# A minibinder against a putative quinol monooxygenase from Pseudomonas

Target sequence: MFIEGVSTIHIQAAPDHHYELGVRLENIIEDFGAHPDCASYFVSRCTIDLDVWVVSSHWTTYAAMERHFTDPSLGRFMDLLASRAVRRIEFNSFFNKHSGHAVSLIGREAL

Starting binder, 65 residues: MSDVGRLVLERSPGIKNYKDVYKLVMKEKKKVIKFAEKVDDEMKEALKTLVKILESMATYLENNL

In silico complex, binder last:
Amino acid sequence: MFIEGVSTIHIQAAPDHHYELGVRLENIIEDFGAHPDCASYFVSRCTIDLDVWVVSSHWTTYAAMERHFTDPSLGRFMDLLASRAVRRIEFNSFFNKHSGHAVSLIGREAL
Amino acid sequence: MSDVGRLVLERSPGIKNYKDVYKLVMKEKKKVIKFAEKVDDEMKEALKTLVKILESMATYLENNL
């Protein structure tokens, strides 16, 4: 299996919300992994900072990943900010250079 | 990974409801658009995707205002 796109979402729980956050993240992503070009989609908890959760996904096409992250259903993560269950959400996407897609300049310029 | 598309949304004391989150998303979108006017064409493509993500978030939030 060849992966063209990788995404991580880092979510930092507000005080005393870390168990609640894990449950809510599983509910938010429940059907996201059903896309045929989605190889994986899952929730993990940081082993060092227990207030941090990571939602990871791997995609066989970059176009499918881009469409997913531009679909309004992704906005369900905004419920977390509105309810004040989280302090911070960081969305990261990565292009697998091996696939020949355009490369983000932001990371390269930080050298 | 040598390249990263990144969007950070951080809670501030004033964010209490969907309307406040909508304002945050729209503020970030404006920043990205303004920054895109100042960068080369390669970087503009990455920022176009980021704008699309912020637009989808805004659409979701409009249905919850």

The site on the monooxygenase combined a strand with an adjoining helical surface. Binder L7, L9 and R11 made backbone hydrogen bonds with target F91, I89 and R87, respectively. The binder's first helix placed Y18 and V21 against the stretch from target M78 to A82, while its second helix ran past target E66, F69 and T70 toward M78 and D79.

Nothing was measured in a laboratory: all structures were predicted, and each effect was judged from the computed interface.

Trial 1. V8T was favored by the calculation and became the running best. On the binder's strand, valine had touched target R88 and E90, whereas threonine touched only R88. Binder E10 gained a salt bridge to target R88, and binder R6 and I15 gained hydrogen bonds to target N92 and R84, although V4 and G5 lost contacts. Threonine may have kept valine's preference for strands while better suiting these charged neighbors.

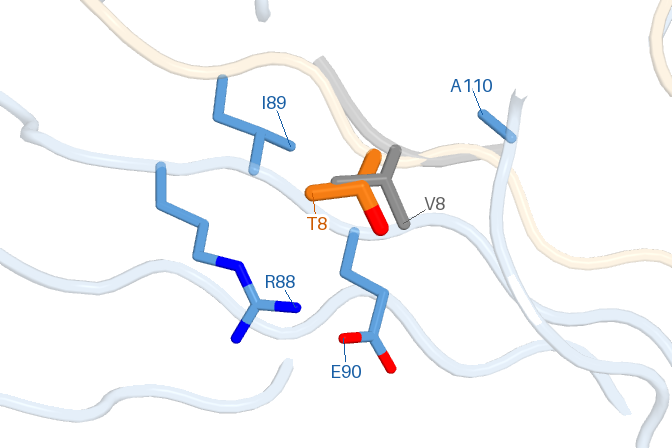
V8T near target R88, I89 and E90, with the old side chain gray, the new one orange and target residues blue. These views use one predicted model apiece and draw its polar contacts as dashes; the discussion ignores those that don't recur across predictions.

Trial 2. L61H was strongly disfavored. Leucine in the second helix had rested against target M78, and with histidine the binder could not be placed reliably. A polar ring was probably a poor partner for the greasy methionine.

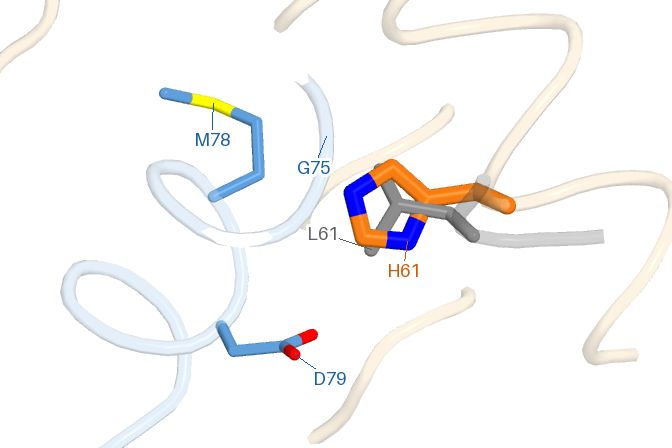
L61H beside target G75, M78 and D79.

Trial 3. S2N, P13M and L61F together were heavily disfavored, leaving no dependable pose. In the binder's loops, S2 had made no lasting contact and P13 had only grazed target R84. Crowding of target M78 by the larger residue at 61 was a plausible cause, but was not tested alone.

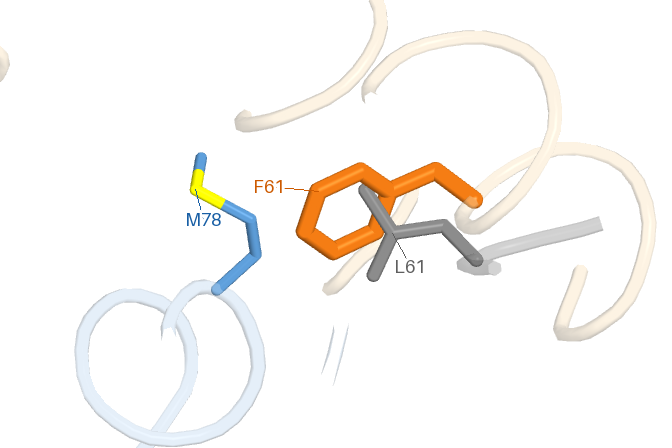
L61F beside target M78.

Trial 4. L7D was disfavored by a wide margin. Leucine had both paired its backbone with target F91 and packed against it; aspartate held no stable contact, and the binder adopted a different pose. Aspartate forms strands poorly and is costly to bury, so it may have undermined both interactions.

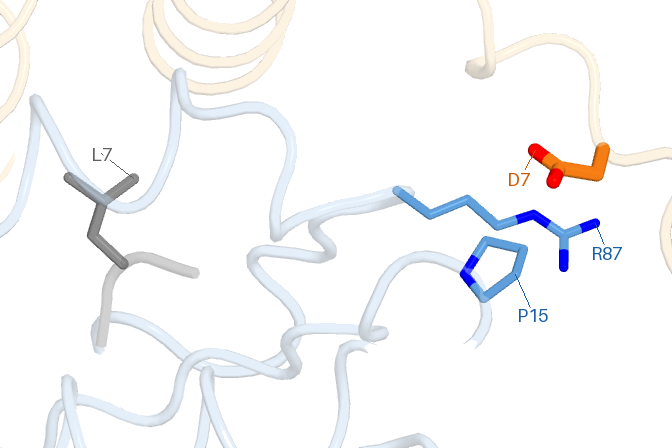
L7D with the old binder laid onto the new pose, near target P15 and R87.

Trial 5. The combination Y18M, V32T and M57E was strongly disfavored, and its placement was uncertain. Binder Y18 had hydrogen-bonded to target D79, M57 had lain against target M78 and F91, and V32 had made no steady contact. A charge in the hydrophobic patch at 57 seemed the likeliest problem, though the other mutations could have contributed.

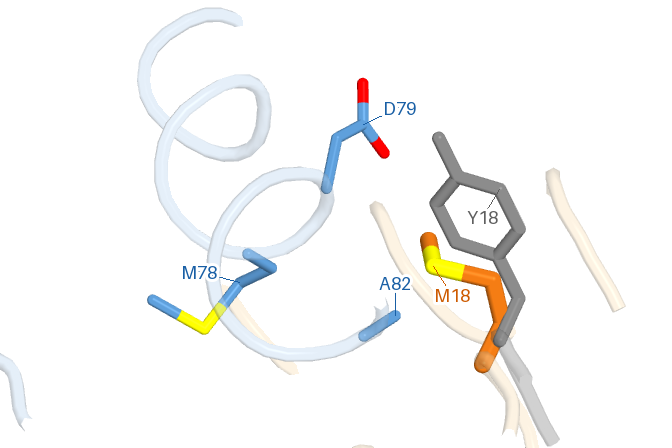
Y18M near target M78, D79 and A82.

Trial 6. M57V alone was also strongly disfavored. Valine retained the contact with target M78 but not F91. The pose shifted, and binder I15, T49 and I53 lost contacts with target R84, F69 and L74, respectively. Hydrophobicity was apparently not enough: valine is short, and its branching near the backbone suits helices poorly.

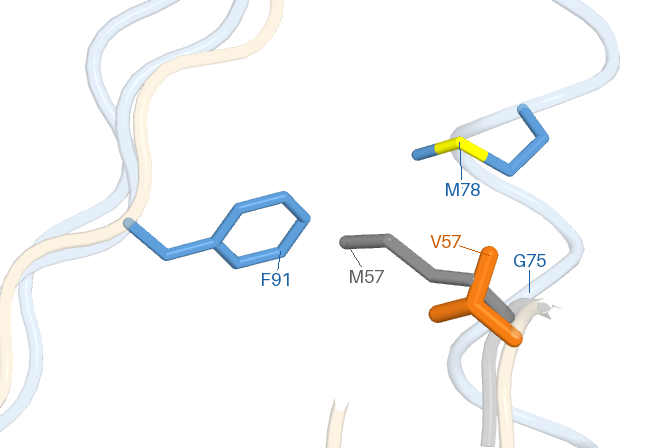
M57V near target G75, M78 and F91.

Trial 7. For Y60D, the calculation was sharply unfavorable. The tyrosine, on the second helix, had spread across target P72, G75, R76 and D79 and hydrogen-bonded to D79. No reliable pose remained with aspartate, which presumably gave up that broad cover while bringing a negative charge toward another.

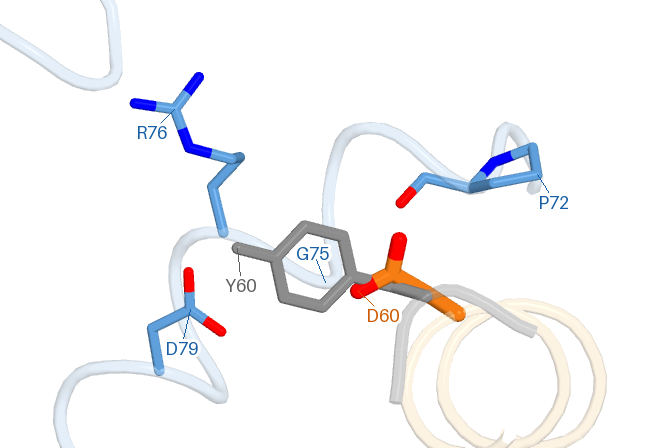
Y60D against target P72, G75, R76 and D79.

Trial 8. Y18F was disfavored, though less severely. The ring on the first helix still lay against target D79 and A82, but its hydrogen bond to D79 was gone, as was binder T8's contact with target R88. Since the two side chains differ only by a hydroxyl, that hydrogen bond appeared useful.

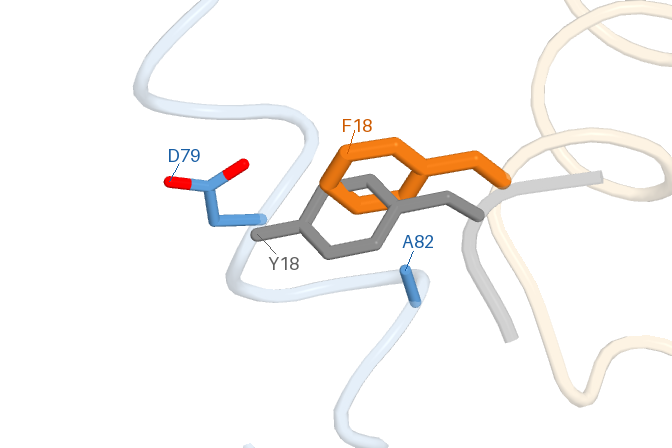
Y18F beside target D79 and A82.

Trial 9. R11A, V51H and K52L were favored, and all three joined V8T in the running best. Alanine kept the backbone pairing with target R87 and removed a positive charge near target R84, at the cost of a hydrogen bond and packing there. L52 exchanged a salt bridge with target E66 for packing and still touched T70, while position 51 stayed off the interface. Binder T49 gained a hydrogen bond to target Y62, and S56 lost one to target T70. Reduced repulsion may have helped, but no mutation was isolated.

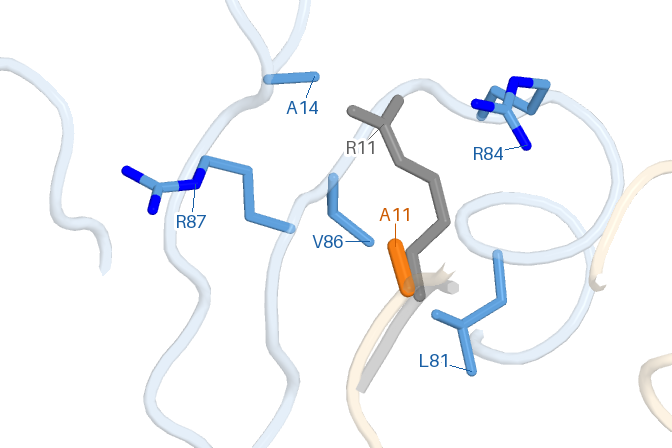
R11A near target L81, R84, V86 and R87.

Trial 10. K48V, M57S and Y60S were heavily disfavored. Position 48 only brushed target E66 before and after. S57 no longer reached target F91, and S60 kept only target G75 among the tyrosine's partners. The small serines probably left too much surface uncovered, despite new contacts from binder T49 and L52.

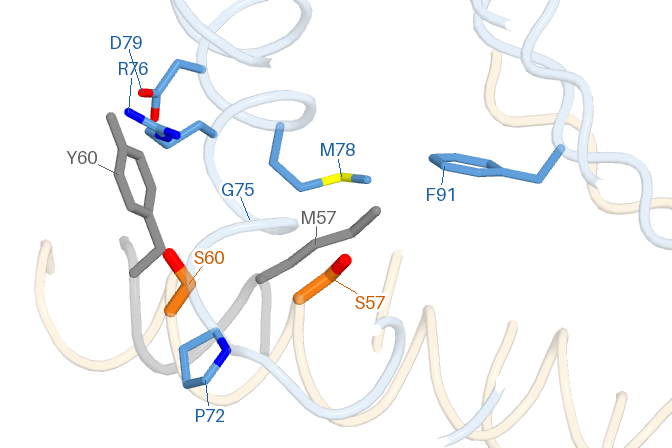
Y60S and M57S near target P72, G75, M78, D79 and F91.

Trial 11. With L7A, L9A and Y18S, the design was strongly disfavored. Both alanines preserved their backbone hydrogen bonds but lost the leucines' packing, on target F91 for position 7 and on M78 and L81 for position 9. S18 lost target D79 and scarcely reached A82. Strand pairing seemed insufficient without the side chains around it.

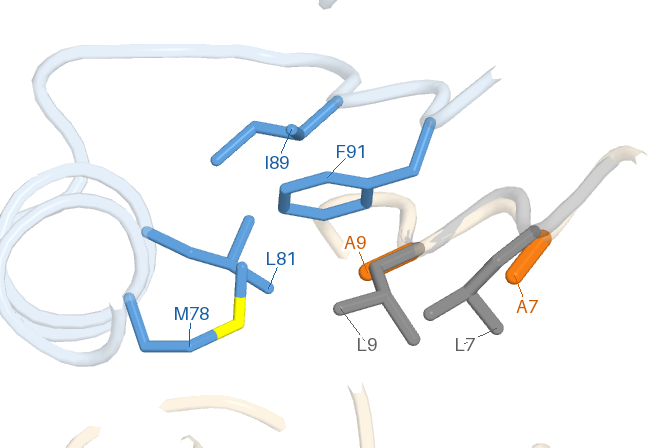
L9A and L7A near target M78, L81, I89 and F91.

Trial 12. I15W, L52D and S56F were disfavored by a large margin. W15 added a contact with target L81, and F56 reached target P72 but lost serine's hydrogen bond to the F69 backbone. D52 lost its contact with target E66, plausibly through repulsion. Binder T49 and I53 also lost contacts, suggesting that the second helix sat less well.

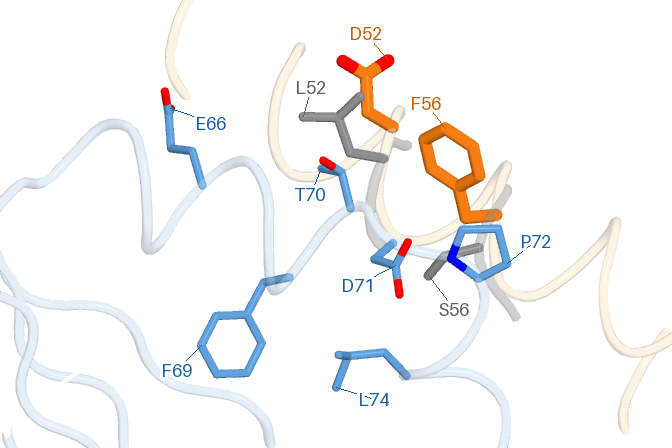
S56F and L52D near target E66, F69, T70 and P72.

Trial 13. T49L was neither favored nor disfavored, and was not kept. Leucine replaced a hydrogen bond to target Y62 with packing against Y62 and E66 and still touched F69, while binder L52 lost its contact with E66. The gains and losses may have canceled.

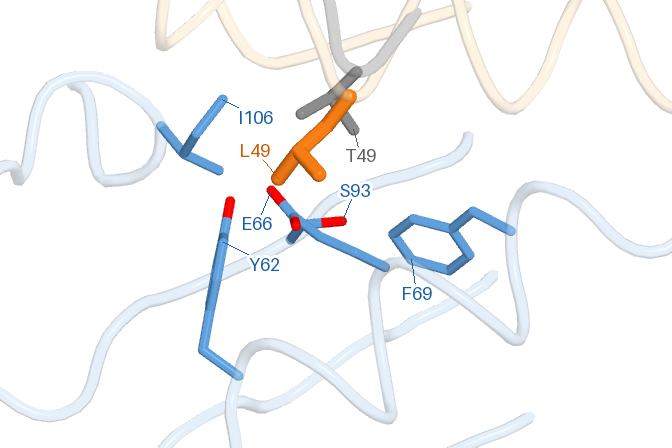
T49L near target Y62, E66 and F69.

Trial 14. S12T left the calculation essentially unmoved, and the running best stood. This loop residue hydrogen-bonded to target R84 through the backbone, which either side chain allowed.

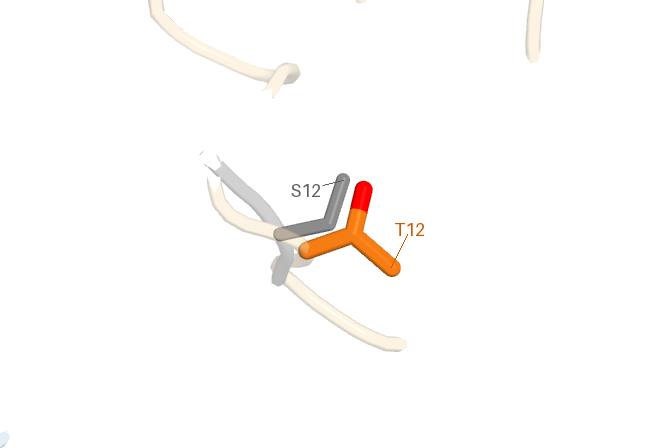
S12T, with no target residue close enough to draw.

Trial 15. P13Y, Y60A and L61P were strongly disfavored and yielded no trustworthy pose. P13 had been marginal to the interface, but alanine removed the ring that covered target P72 through D79, and proline replaced a partner of target M78. Proline may also have distorted the helix, since it lacks a backbone hydrogen-bond donor.

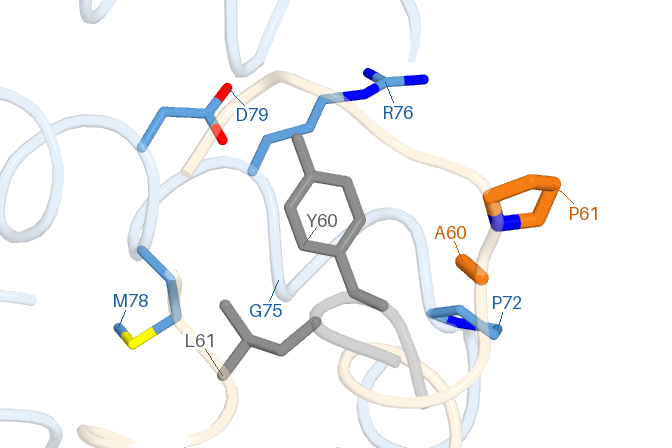
Y60A and L61P, with the variant laid onto the earlier design's pose, near target P72, G75, R76, M78 and D79.

Trial 16. I33E made no appreciable difference and was not carried forward. Neither residue at this first-helix position had a steady target contact, which probably explained why a charge was tolerated.

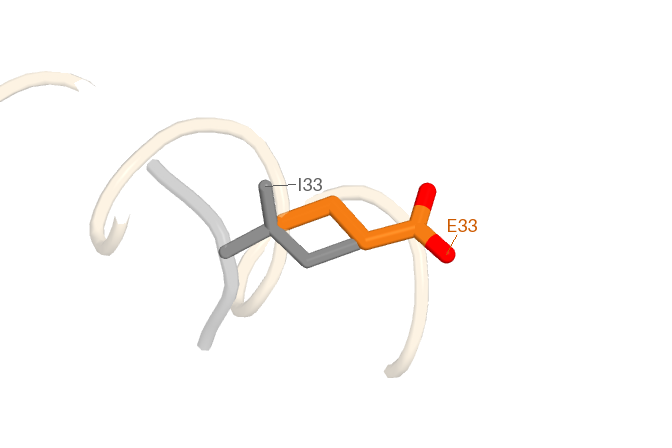
I33E, with no target residue near enough to show.

Trial 17. Y18M, S56W and L61I were heavily disfavored. M18 added packing on target M78 but lost the hydrogen bond to D79, and I61 hardly reached M78. W56 touched target T70 and P72, while binder T49 lost target F69 and I53 lost target L74 and F91. The bulky tryptophan may have propped the helix away, though its effect could not be separated from the others.

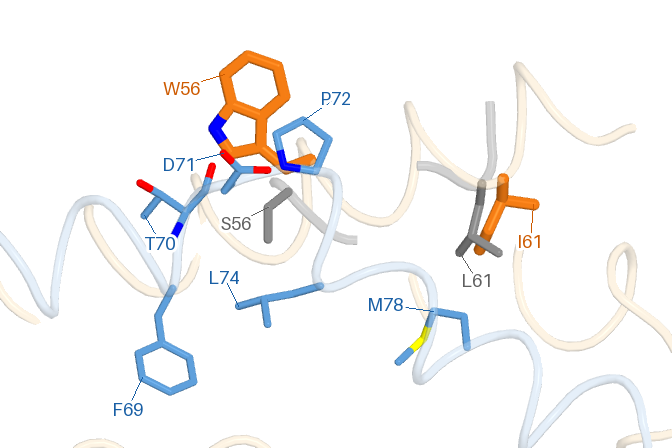
S56W and L61I near target F69, T70, P72, L74 and M78.

Trial 18. I15R, K48Q and S56R were strongly disfavored as a set. R15 lost the backbone hydrogen bond to target R84, perhaps through repulsion between arginines, and Q48 lost a faint contact with target E66. R56 hydrogen-bonded to the backbone of target T70 instead of F69. The pose shifted, possibly because the long side chain did not fit where serine had.

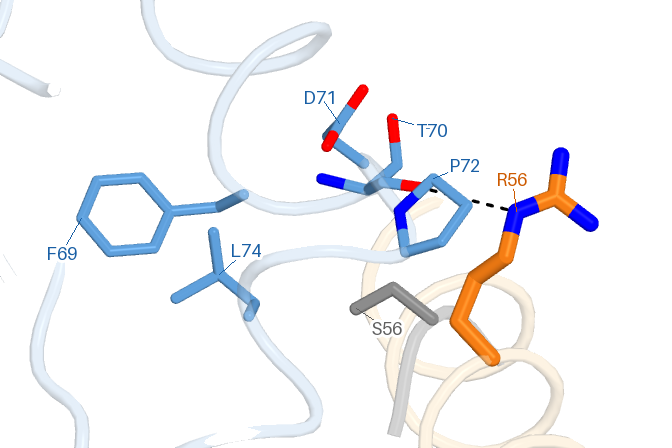
S56R near target F69, T70, D71, P72 and L74.

Trial 19. T49P, M57L and E62K were favored by the calculation and entered the running best. L57 kept both target M78 and F91, which valine and serine had not. P49 still touched target F69 without the hydrogen bond to Y62, and binder position 62 remained out of contact. Binder K48 and L52 gained packing on target E66 and F69, respectively, although binder E45 came near the like-charged E66 and S56 lost packing on target T70. The contacts did not single out a cause.

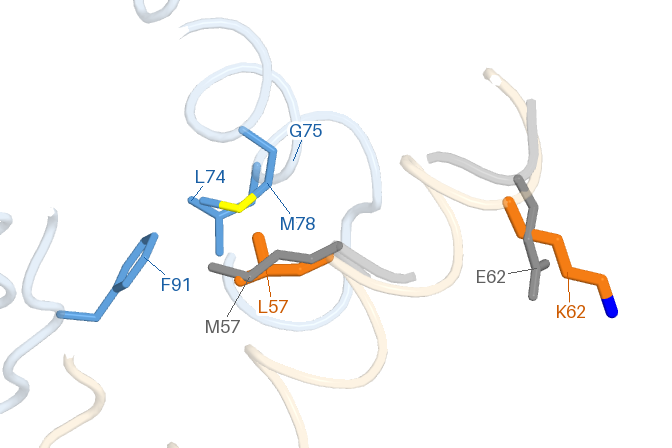
M57L and E62K, with target L74, G75, M78 and F91.

The best design overall came from trial 19 and carried V8T, R11A, T49P, V51H, K52L, M57L and E62K. It was strongly favored over the start, and its interface was predicted with confidence.

Final binder: MSDVGRLTLEASPGIKNYKDVYKLVMKEKKKVIKFAEKVDDEMKEALKPLHLILESLATYLKNNL

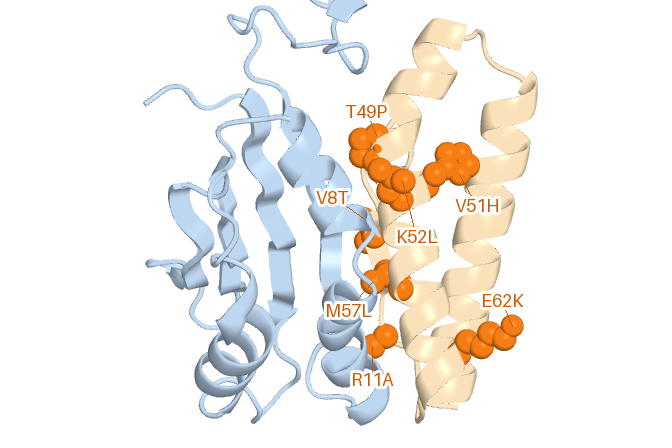
The final complex, with the target pale blue, the binder pale orange and side chains that differ from the start as orange spheres.

Against this target, the predictions favored a binder strand paired with target R87 to F91, backed by hydrophobic side chains. Binder L7, L9, V21, I53, L57 and L61 covered target F69, L74, M78, L81 and F91. Position 57 appeared to need methionine or leucine to reach both M78 and F91, and every variant that replaced L61 was disfavored. Tyrosine was preferred at binder 18 and 60, where it combined ring packing with a hydrogen bond to target D79. Threonine was favored at 8, as were alanine at 11 and leucine at 52 within one group of mutations.

The predictions argued against charged or shortened side chains at binder 7, 57 and 60. Large residues at 56, where serine hydrogen-bonded to the target backbone, also looked best avoided, although they were only tried in combination. New contacts did not rescue designs that lost their packing on the central hydrophobic patch.